# Editing a minibinder against TusD, one mutant at a time

The target is TusD, a subunit of a sulfurtransferase complex from Gammaproteobacteria.

Target sequence: DADHGVQAVALDQLAPGGGQVELRLFFYQDGVHSASANVVSGQDEFDLPAAWRELVERNGLDAVVCIAAALRRGVLNAEEAERYGRPGANLGAPWELSGLGQLHEAAQSADRLVCFGGDR

Starting design, an 84-residue minibinder: QPKKIRLTFSANGEFSVDPDPDGKPKSVSESNLAKLAFEFVKELLPSGKKENVFIVVAGSDSDPSPKDYDEAYKKMKEFLKKFL

This is the structural model for those sequences.
Amino acid sequence: DADHGVQAVALDQLAPGGGQVELRLFFYQDGVHSASANVVSGQDEFDLPAAWRELVERNGLDAVVCIAAALRRGVLNAEEAERYGRPGANLGAPWELSGLGQLHEAAQSADRLVCFGGDR
Amino acid sequence: QPKKIRLTFSANGEFSVDPDPDGKPKSVSESNLAKLAFEFVKELLPSGKKENVFIVVAGSDSDPSPKDYDEAYKKMKEFLKKFL
């Protein structure tokens, strides 16, 4: 059982490519803010976006952000910021933008589908 | 055939399992769901199971009481034991 105290302990215990679970992450609706580099956490708050990025990078996870939900919420990679004439990007590696087609494909091929939140 | 399991957390900390992605909607705006998903992934990674798991993090910007969050966390931990 992993220690839940500080995420750093759990992250240090997770080896890249060592796990046996094949994980694919899809960030949708308000979840897309987890991928934004511009979210400022309060001094006493857990810095969830930083924690997500560290977990995804350390473990080489397949992490996709819904492009429509992200754009609607001002979460843009460099390509989309240029396309829409916005002053800067707040989404980069390890996060990828993709659409609902990838969601459908992943849901069809997965053994387990786990959703946290979201009205469909 | 493999079962599809849909897990949805609500703002009151309830944790439910749907056998099909087309199951009844259960979610409303739920705060800290992205953090619950983060903890779920952290626990799942060392599990040793040979399964393909697709996780959707839809998130919520509402803040429930700390008790509701703690209840959701405990239920998530209980589910993880069955998942392993």

The site comprises two target strands, E22 to Y28 and R112 to F116, and a nearby helical surface bearing L48, A51, W52 and L55. The binder's third strand runs between those strands, pairing with both, while its first strand pairs with the second of them. Its first helix covers target W52, L55 and F116.

All structures and binding effects described here are computed predictions, not experimental measurements. Each mutant is made from the best design so far and compared with it.

## 1. I5→K/Y73→L

This mutant performs about as well as the starting design in silico and is not kept. Binder position 5 hydrogen-bonds to target L113 through its backbone, which lysine does just as isoleucine did. Position 73, in the binder's second helix, stays clear of the target.

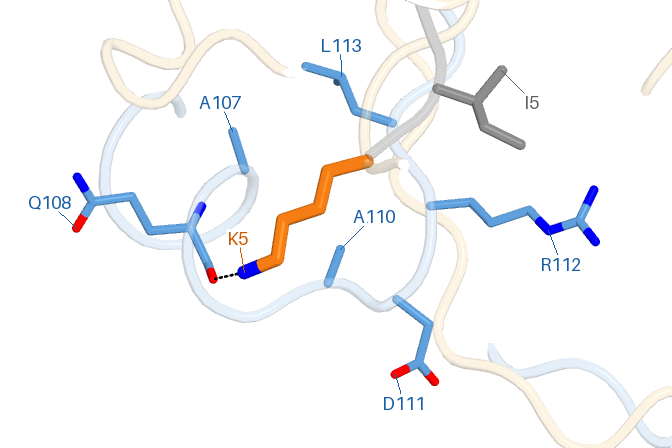
I5→K near target D111, R112 and L113, with the old side chain in gray, the new one in orange and target residues in blue. Each close-up shows one of several predicted models, with close polar atoms joined by dashes; the text counts only contacts that most of the models share.

## 2. E30→Y

Predicted binding is essentially unchanged with E30→Y, so it is dropped. The glutamate, in a binder loop, makes no lasting contact, whereas tyrosine reaches target D30 and H33. An added contact is not necessarily a useful one.

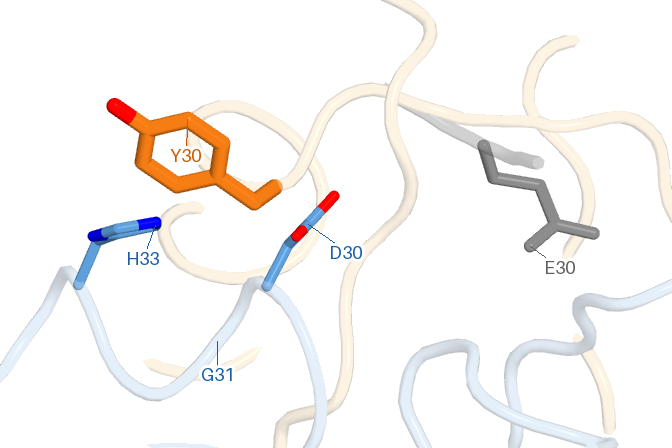
E30→Y beside target D30, G31 and H33, with the old binder overlaid on the new pose.

## 3. L33→N/L36→F/K50→D/I55→D

The mutant underperforms badly in silico, and its position on the target cannot be reliably modelled. Beforehand, binder L33, L36 and I55 all lean on target F116, with I55 also against L23 and L25, while K50 only grazes target Q20. Burying aspartate at 55 among hydrophobic side chains is a plausible cause, though the edits cannot be separated.

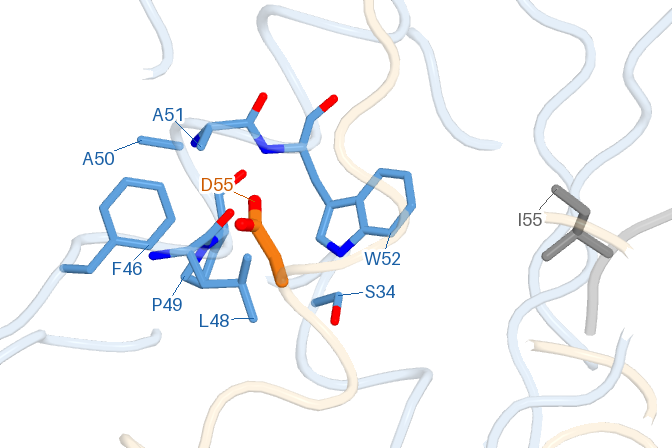
I55→D with the mutant overlaid on the earlier design's pose, showing target F46, L48 and W52.

## 4. R6→F/L7→F/L36→R/F38→Y

These edits are predicted to weaken binding sharply, and no trustworthy complex emerges. In the starting design, binder R6 and L7 rest against target C115 and V114, L36 against F116, and F38 against the surface around W52. A charge beside F116 or crowding along the first strand could be responsible.

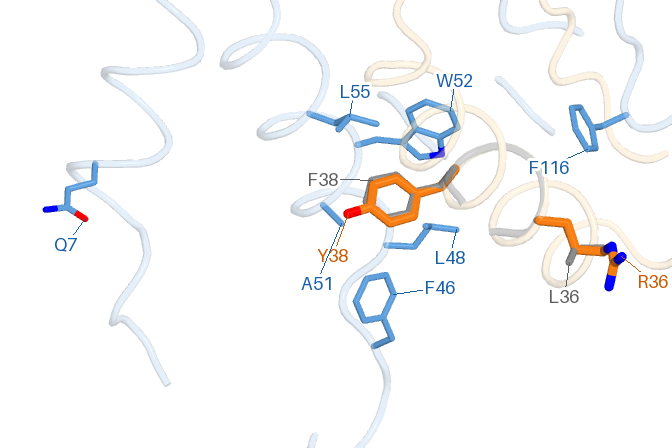
F38→Y and L36→R with target F46, L48, W52, L55 and F116.

## 5. F38→Y/E39→N/V53→I/V57→I

In silico, this combination ties with the starting design, which stays in place. Binder Y38 keeps the phenylalanine's partners, and position 39 remains off the interface. In the third strand, I57 gains target L25, but I53 loses V21 and R112. Gains and losses may be cancelling.

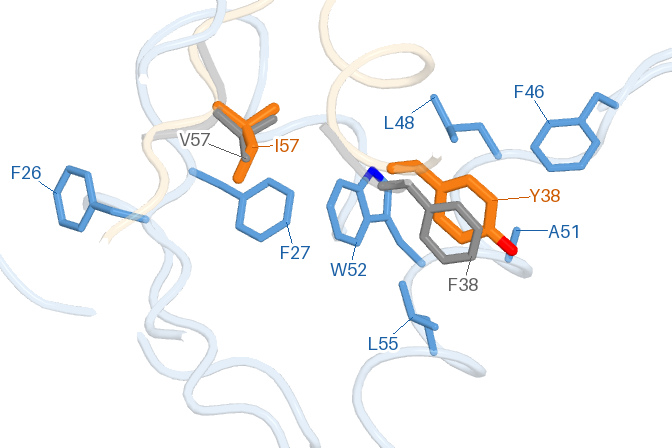
V57→I and F38→Y among target F27, F46, L48, W52 and L55.

## 6. K50→E/F54→N

This pair underperforms in silico. Binder F54, in the third strand, sits among target R24, F26, L103, A106, A107 and L113. Asparagine keeps the strand pairing and hydrogen-bonds to the backbone of A106, but abandons most of that pocket. Lost hydrophobic burial seems a likelier cause than the loop edit at 50, which trades a faint touch on target Q20 for G19.

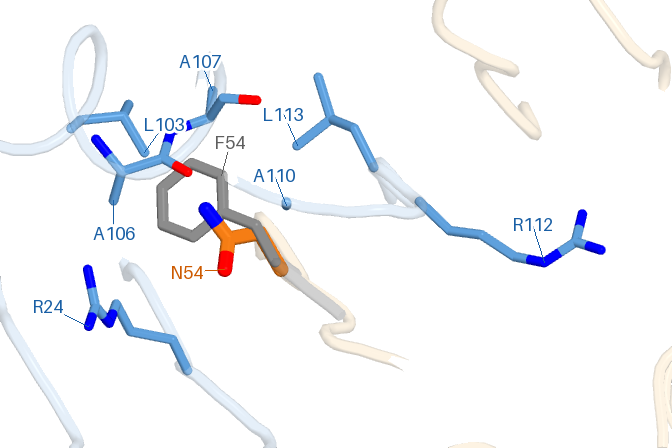
F54→N surrounded by target R24, L103, A106, A107 and L113.

## 7. S27→D/F38→A

Weaker binding is predicted for S27→D/F38→A. Binder position 27 lies in a loop without lasting target contact, so suspicion falls on 38. Its ring spans target F46, L48, A51, W52 and L55, whereas alanine reaches only W52, probably leaving the patch poorly covered.

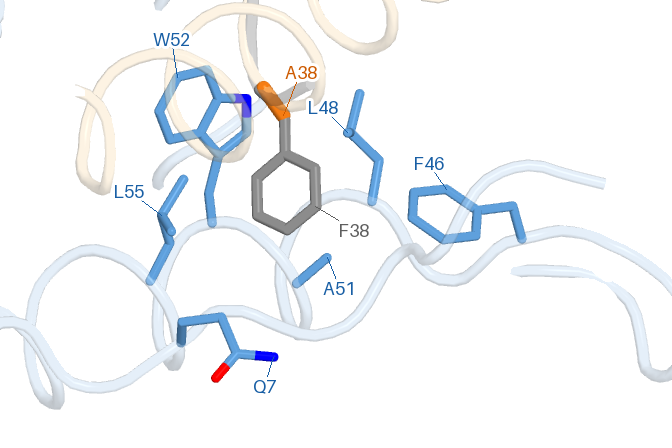
F38→A facing target F46, L48, A51, W52 and L55.

## 8. E51→L/V57→I

This mutant outperforms the starting design in silico and becomes the best design so far. Binder L51 gives up the glutamate's salt bridge to target R112 but still lies against D111 and R112. The extra carbon of I57 adds target L25 to F27 and W52, plausibly filling a hydrophobic gap. Yet V57→I was also in the neutral mutant 5, so neither edit can take sole credit.

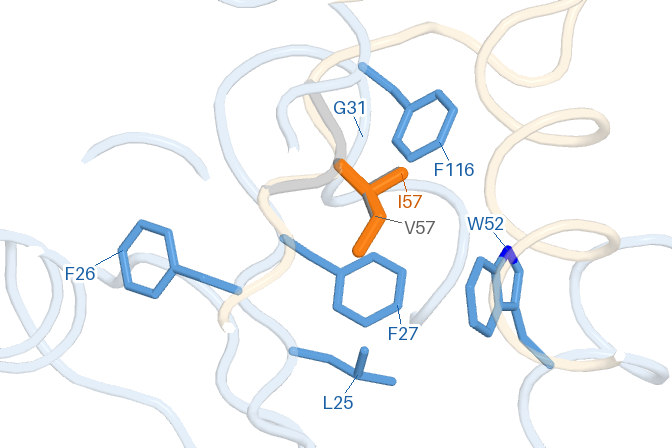
V57→I beside target L25, F27 and W52.

## 9. I55→V

Trimming binder I55 to valine makes little predicted difference, and isoleucine stays. Valine loses target L23 but retains L25, F116 and the backbone bonds to R24 and F26. A slightly smaller hydrophobic residue appears acceptable here.

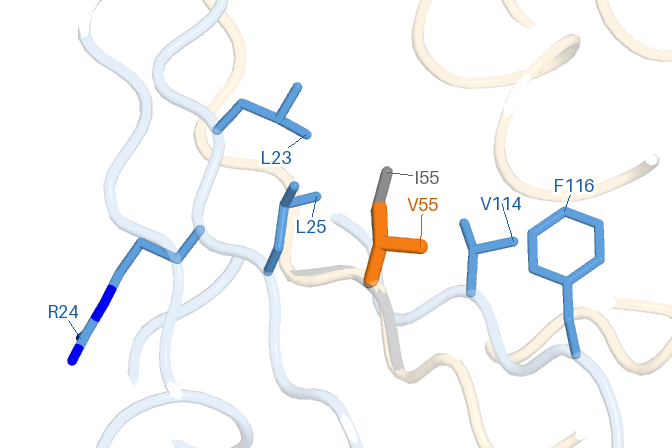
I55→V with target L23, L25 and F116.

## 10. A37→S/I57→F

The two edits are predicted to weaken binding. In the binder's first helix, serine at 37 keeps target F116 but loses W52. Phenylalanine at 57 adds F116, while binder F9, L36 and A58 lose contact with target V114, F116 and Y28, respectively. The ring may be too bulky, or the hydroxyl may suit its aromatic neighbours poorly.

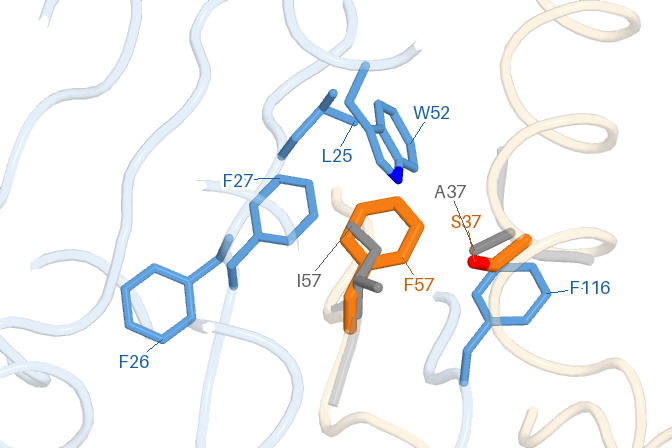
I57→F and A37→S among target L25, F27, W52 and F116.

## 11. I5→R

I5→R is level with the best design so far in silico and is not adopted. Binder R5 preserves the backbone bonds to target D111 and L113 and the contact with R112, despite bringing positive charges together. The backbone seems to matter more than the side chain here.

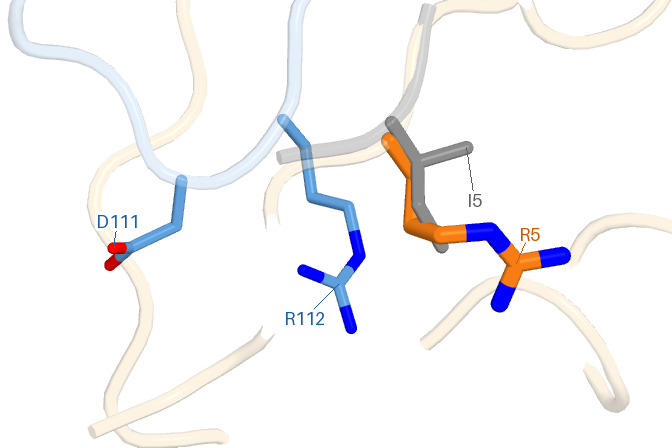
I5→R next to target D111 and R112.

## 12. L51→A/N52→D

Predicted binding holds steady, and neither edit is kept. Binder A51 loses the leucine's contact with the target's D111 and R112, while D52 retains the asparagine's backbone bonds and adds a salt bridge to target R24. The effects may offset each other, or both may be small.

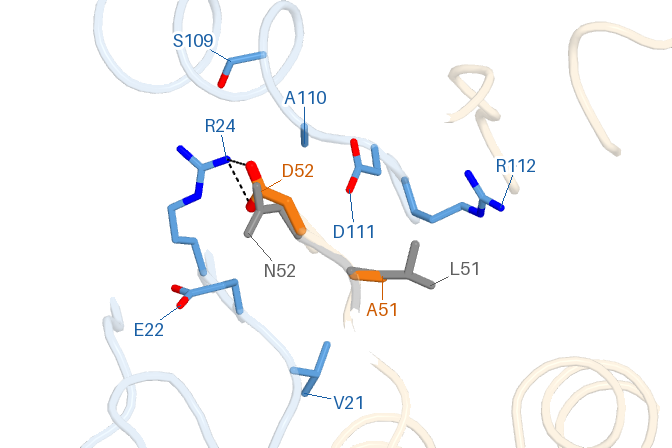
N52→D and L51→A near target E22, R24, D111 and R112.

## 13. S10→Y/F38→Y/N52→R/G59→A

This mutant is predicted to strengthen binding, and all its edits carry forward. In the binder's first strand, S10 only brushes target D119, but tyrosine lies along G118, D119 and R120. Binder R52 adds a salt bridge to target D111 and a hydrogen bond to the backbone of S109. Y38 keeps the same partners, and A59 loses the glycine's backbone bond to target F116. Broader coverage and charge pairing could both help, but this mutant isolates neither.

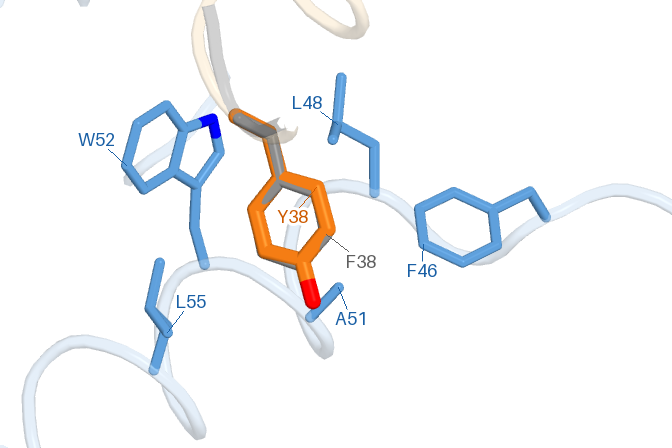
F38→Y against target F46, L48, A51, W52 and L55.

## 14. L7→M

On its own, L7→M outperforms the best design so far in silico and is kept. Methionine preserves the binder's pairing with target L113 and C115 and its contact with V114, and also reaches R112. Its longer, flexible side chain probably fits along the arginine's nonpolar stem.

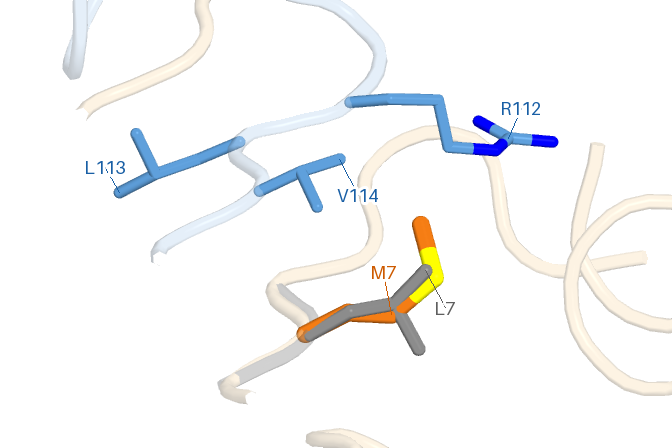
L7→M alongside target R112, L113 and V114.

## 15. F9→V

A large drop in predicted binding follows F9→V. Binder F9 covers target V114 and F116; valine keeps the backbone pairing but reaches only F116. Binder M7 and L84 also lose target R112, suggesting that the ring supports the packing around it.

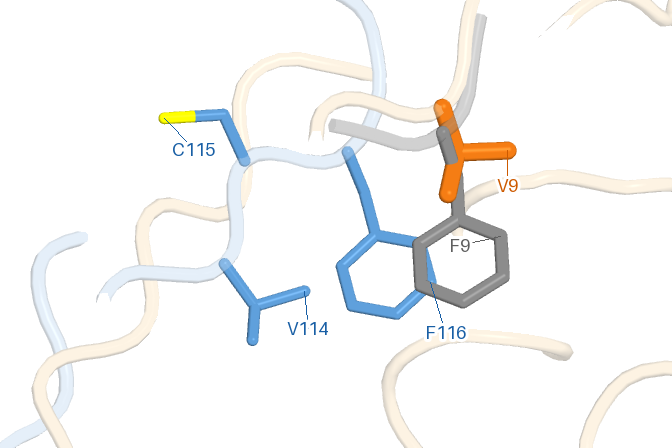
F9→V facing target V114, C115 and F116.

## 16. I5→K/T8→N

This pair underperforms by a wide margin in silico. Binder K5 loses target R112 and the backbone bond to D111, N8 nearly lets go of the threonine's partner C115, and M7 loses R112 and V114. Position 5 accepted lysine and arginine in earlier designs, so T8→N is the likelier cause, perhaps because asparagine favors strands less than threonine does.

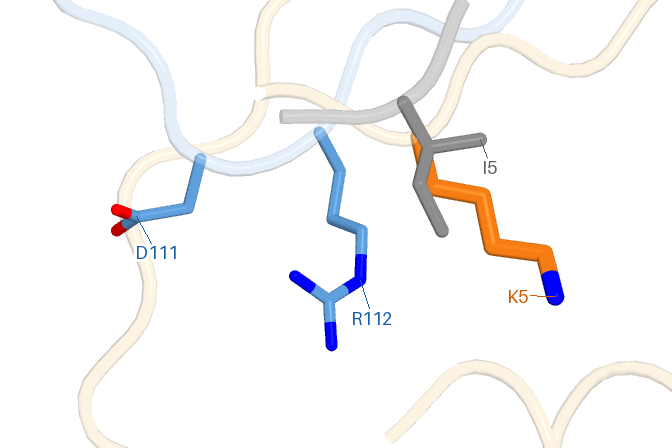
I5→K beside target D111 and R112.

## 17. Y38→F

Restoring phenylalanine at binder position 38 is predicted to weaken binding, so tyrosine stays. Both rings meet target F46, L48, A51, W52 and L55, and the contacts do not explain the difference. The hydroxyl evidently helps in this design, although mutant 5 showed no net gain with it.

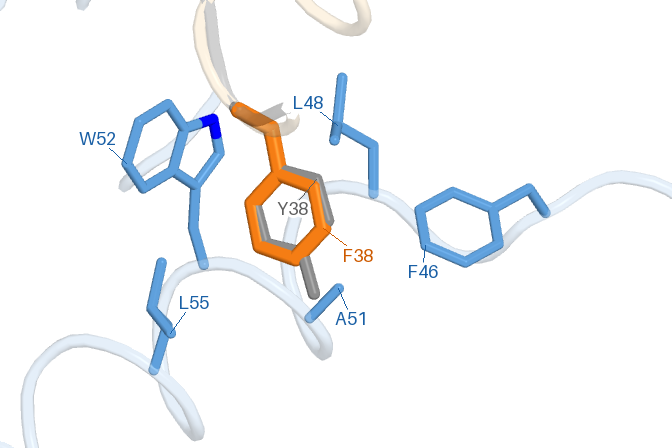
Y38→F with target F46, L48, A51, W52 and L55.

## The final design

The overall best is mutant 14, carrying L7→M/S10→Y/F38→Y/E51→L/N52→R/V57→I/G59→A. It far outperforms the starting design in silico, and its interface is modelled with confidence.

Final sequence: QPKKIRMTFYANGEFSVDPDPDGKPKSVSESNLAKLAYEFVKELLPSGKKLRVFIVIAASDSDPSPKDYDEAYKKMKEFLKKFL

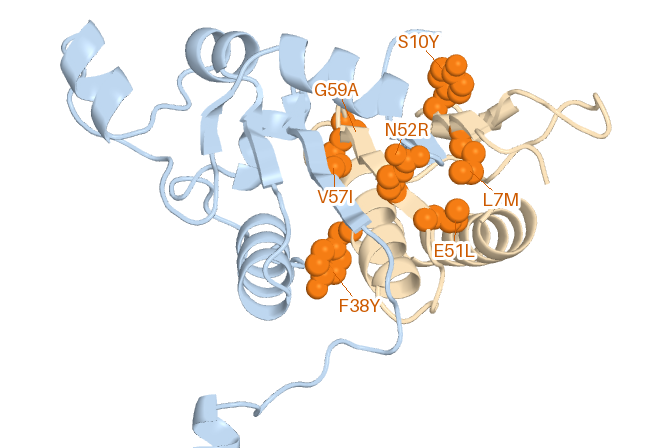
The whole final complex, with the target in pale blue, the binder in pale orange and side chains changed from the start as orange spheres.

## What TusD wants from a binder

The predictions favor continuous strand pairing, through binder positions 5 to 9 and 51 to 58, reinforced by well-fitted hydrophobic side chains. The clearest preferences, each tested alone, are methionine over leucine at 7, phenylalanine over valine at 9 and tyrosine over phenylalanine at 38. These face target R112 and V114, V114 and F116, and the W52 patch, respectively.

Combined edits suggest keeping an aromatic ring at binder 54 for the pocket around target F26 and L103, along with threonine at 8, alanine at 37 and isoleucine at 57. Position 55 accepts isoleucine or valine. Tyrosine at 10, leucine at 51 and arginine at 52, opposite target D111, belong to improved designs, though their individual contributions are unknown.

The predictions argue against shrinking the rings at binder 9, 38 and 54. More tentatively, they disfavor charges at the hydrophobic positions 36 and 55, a bulky ring at 57 and asparagine at 8.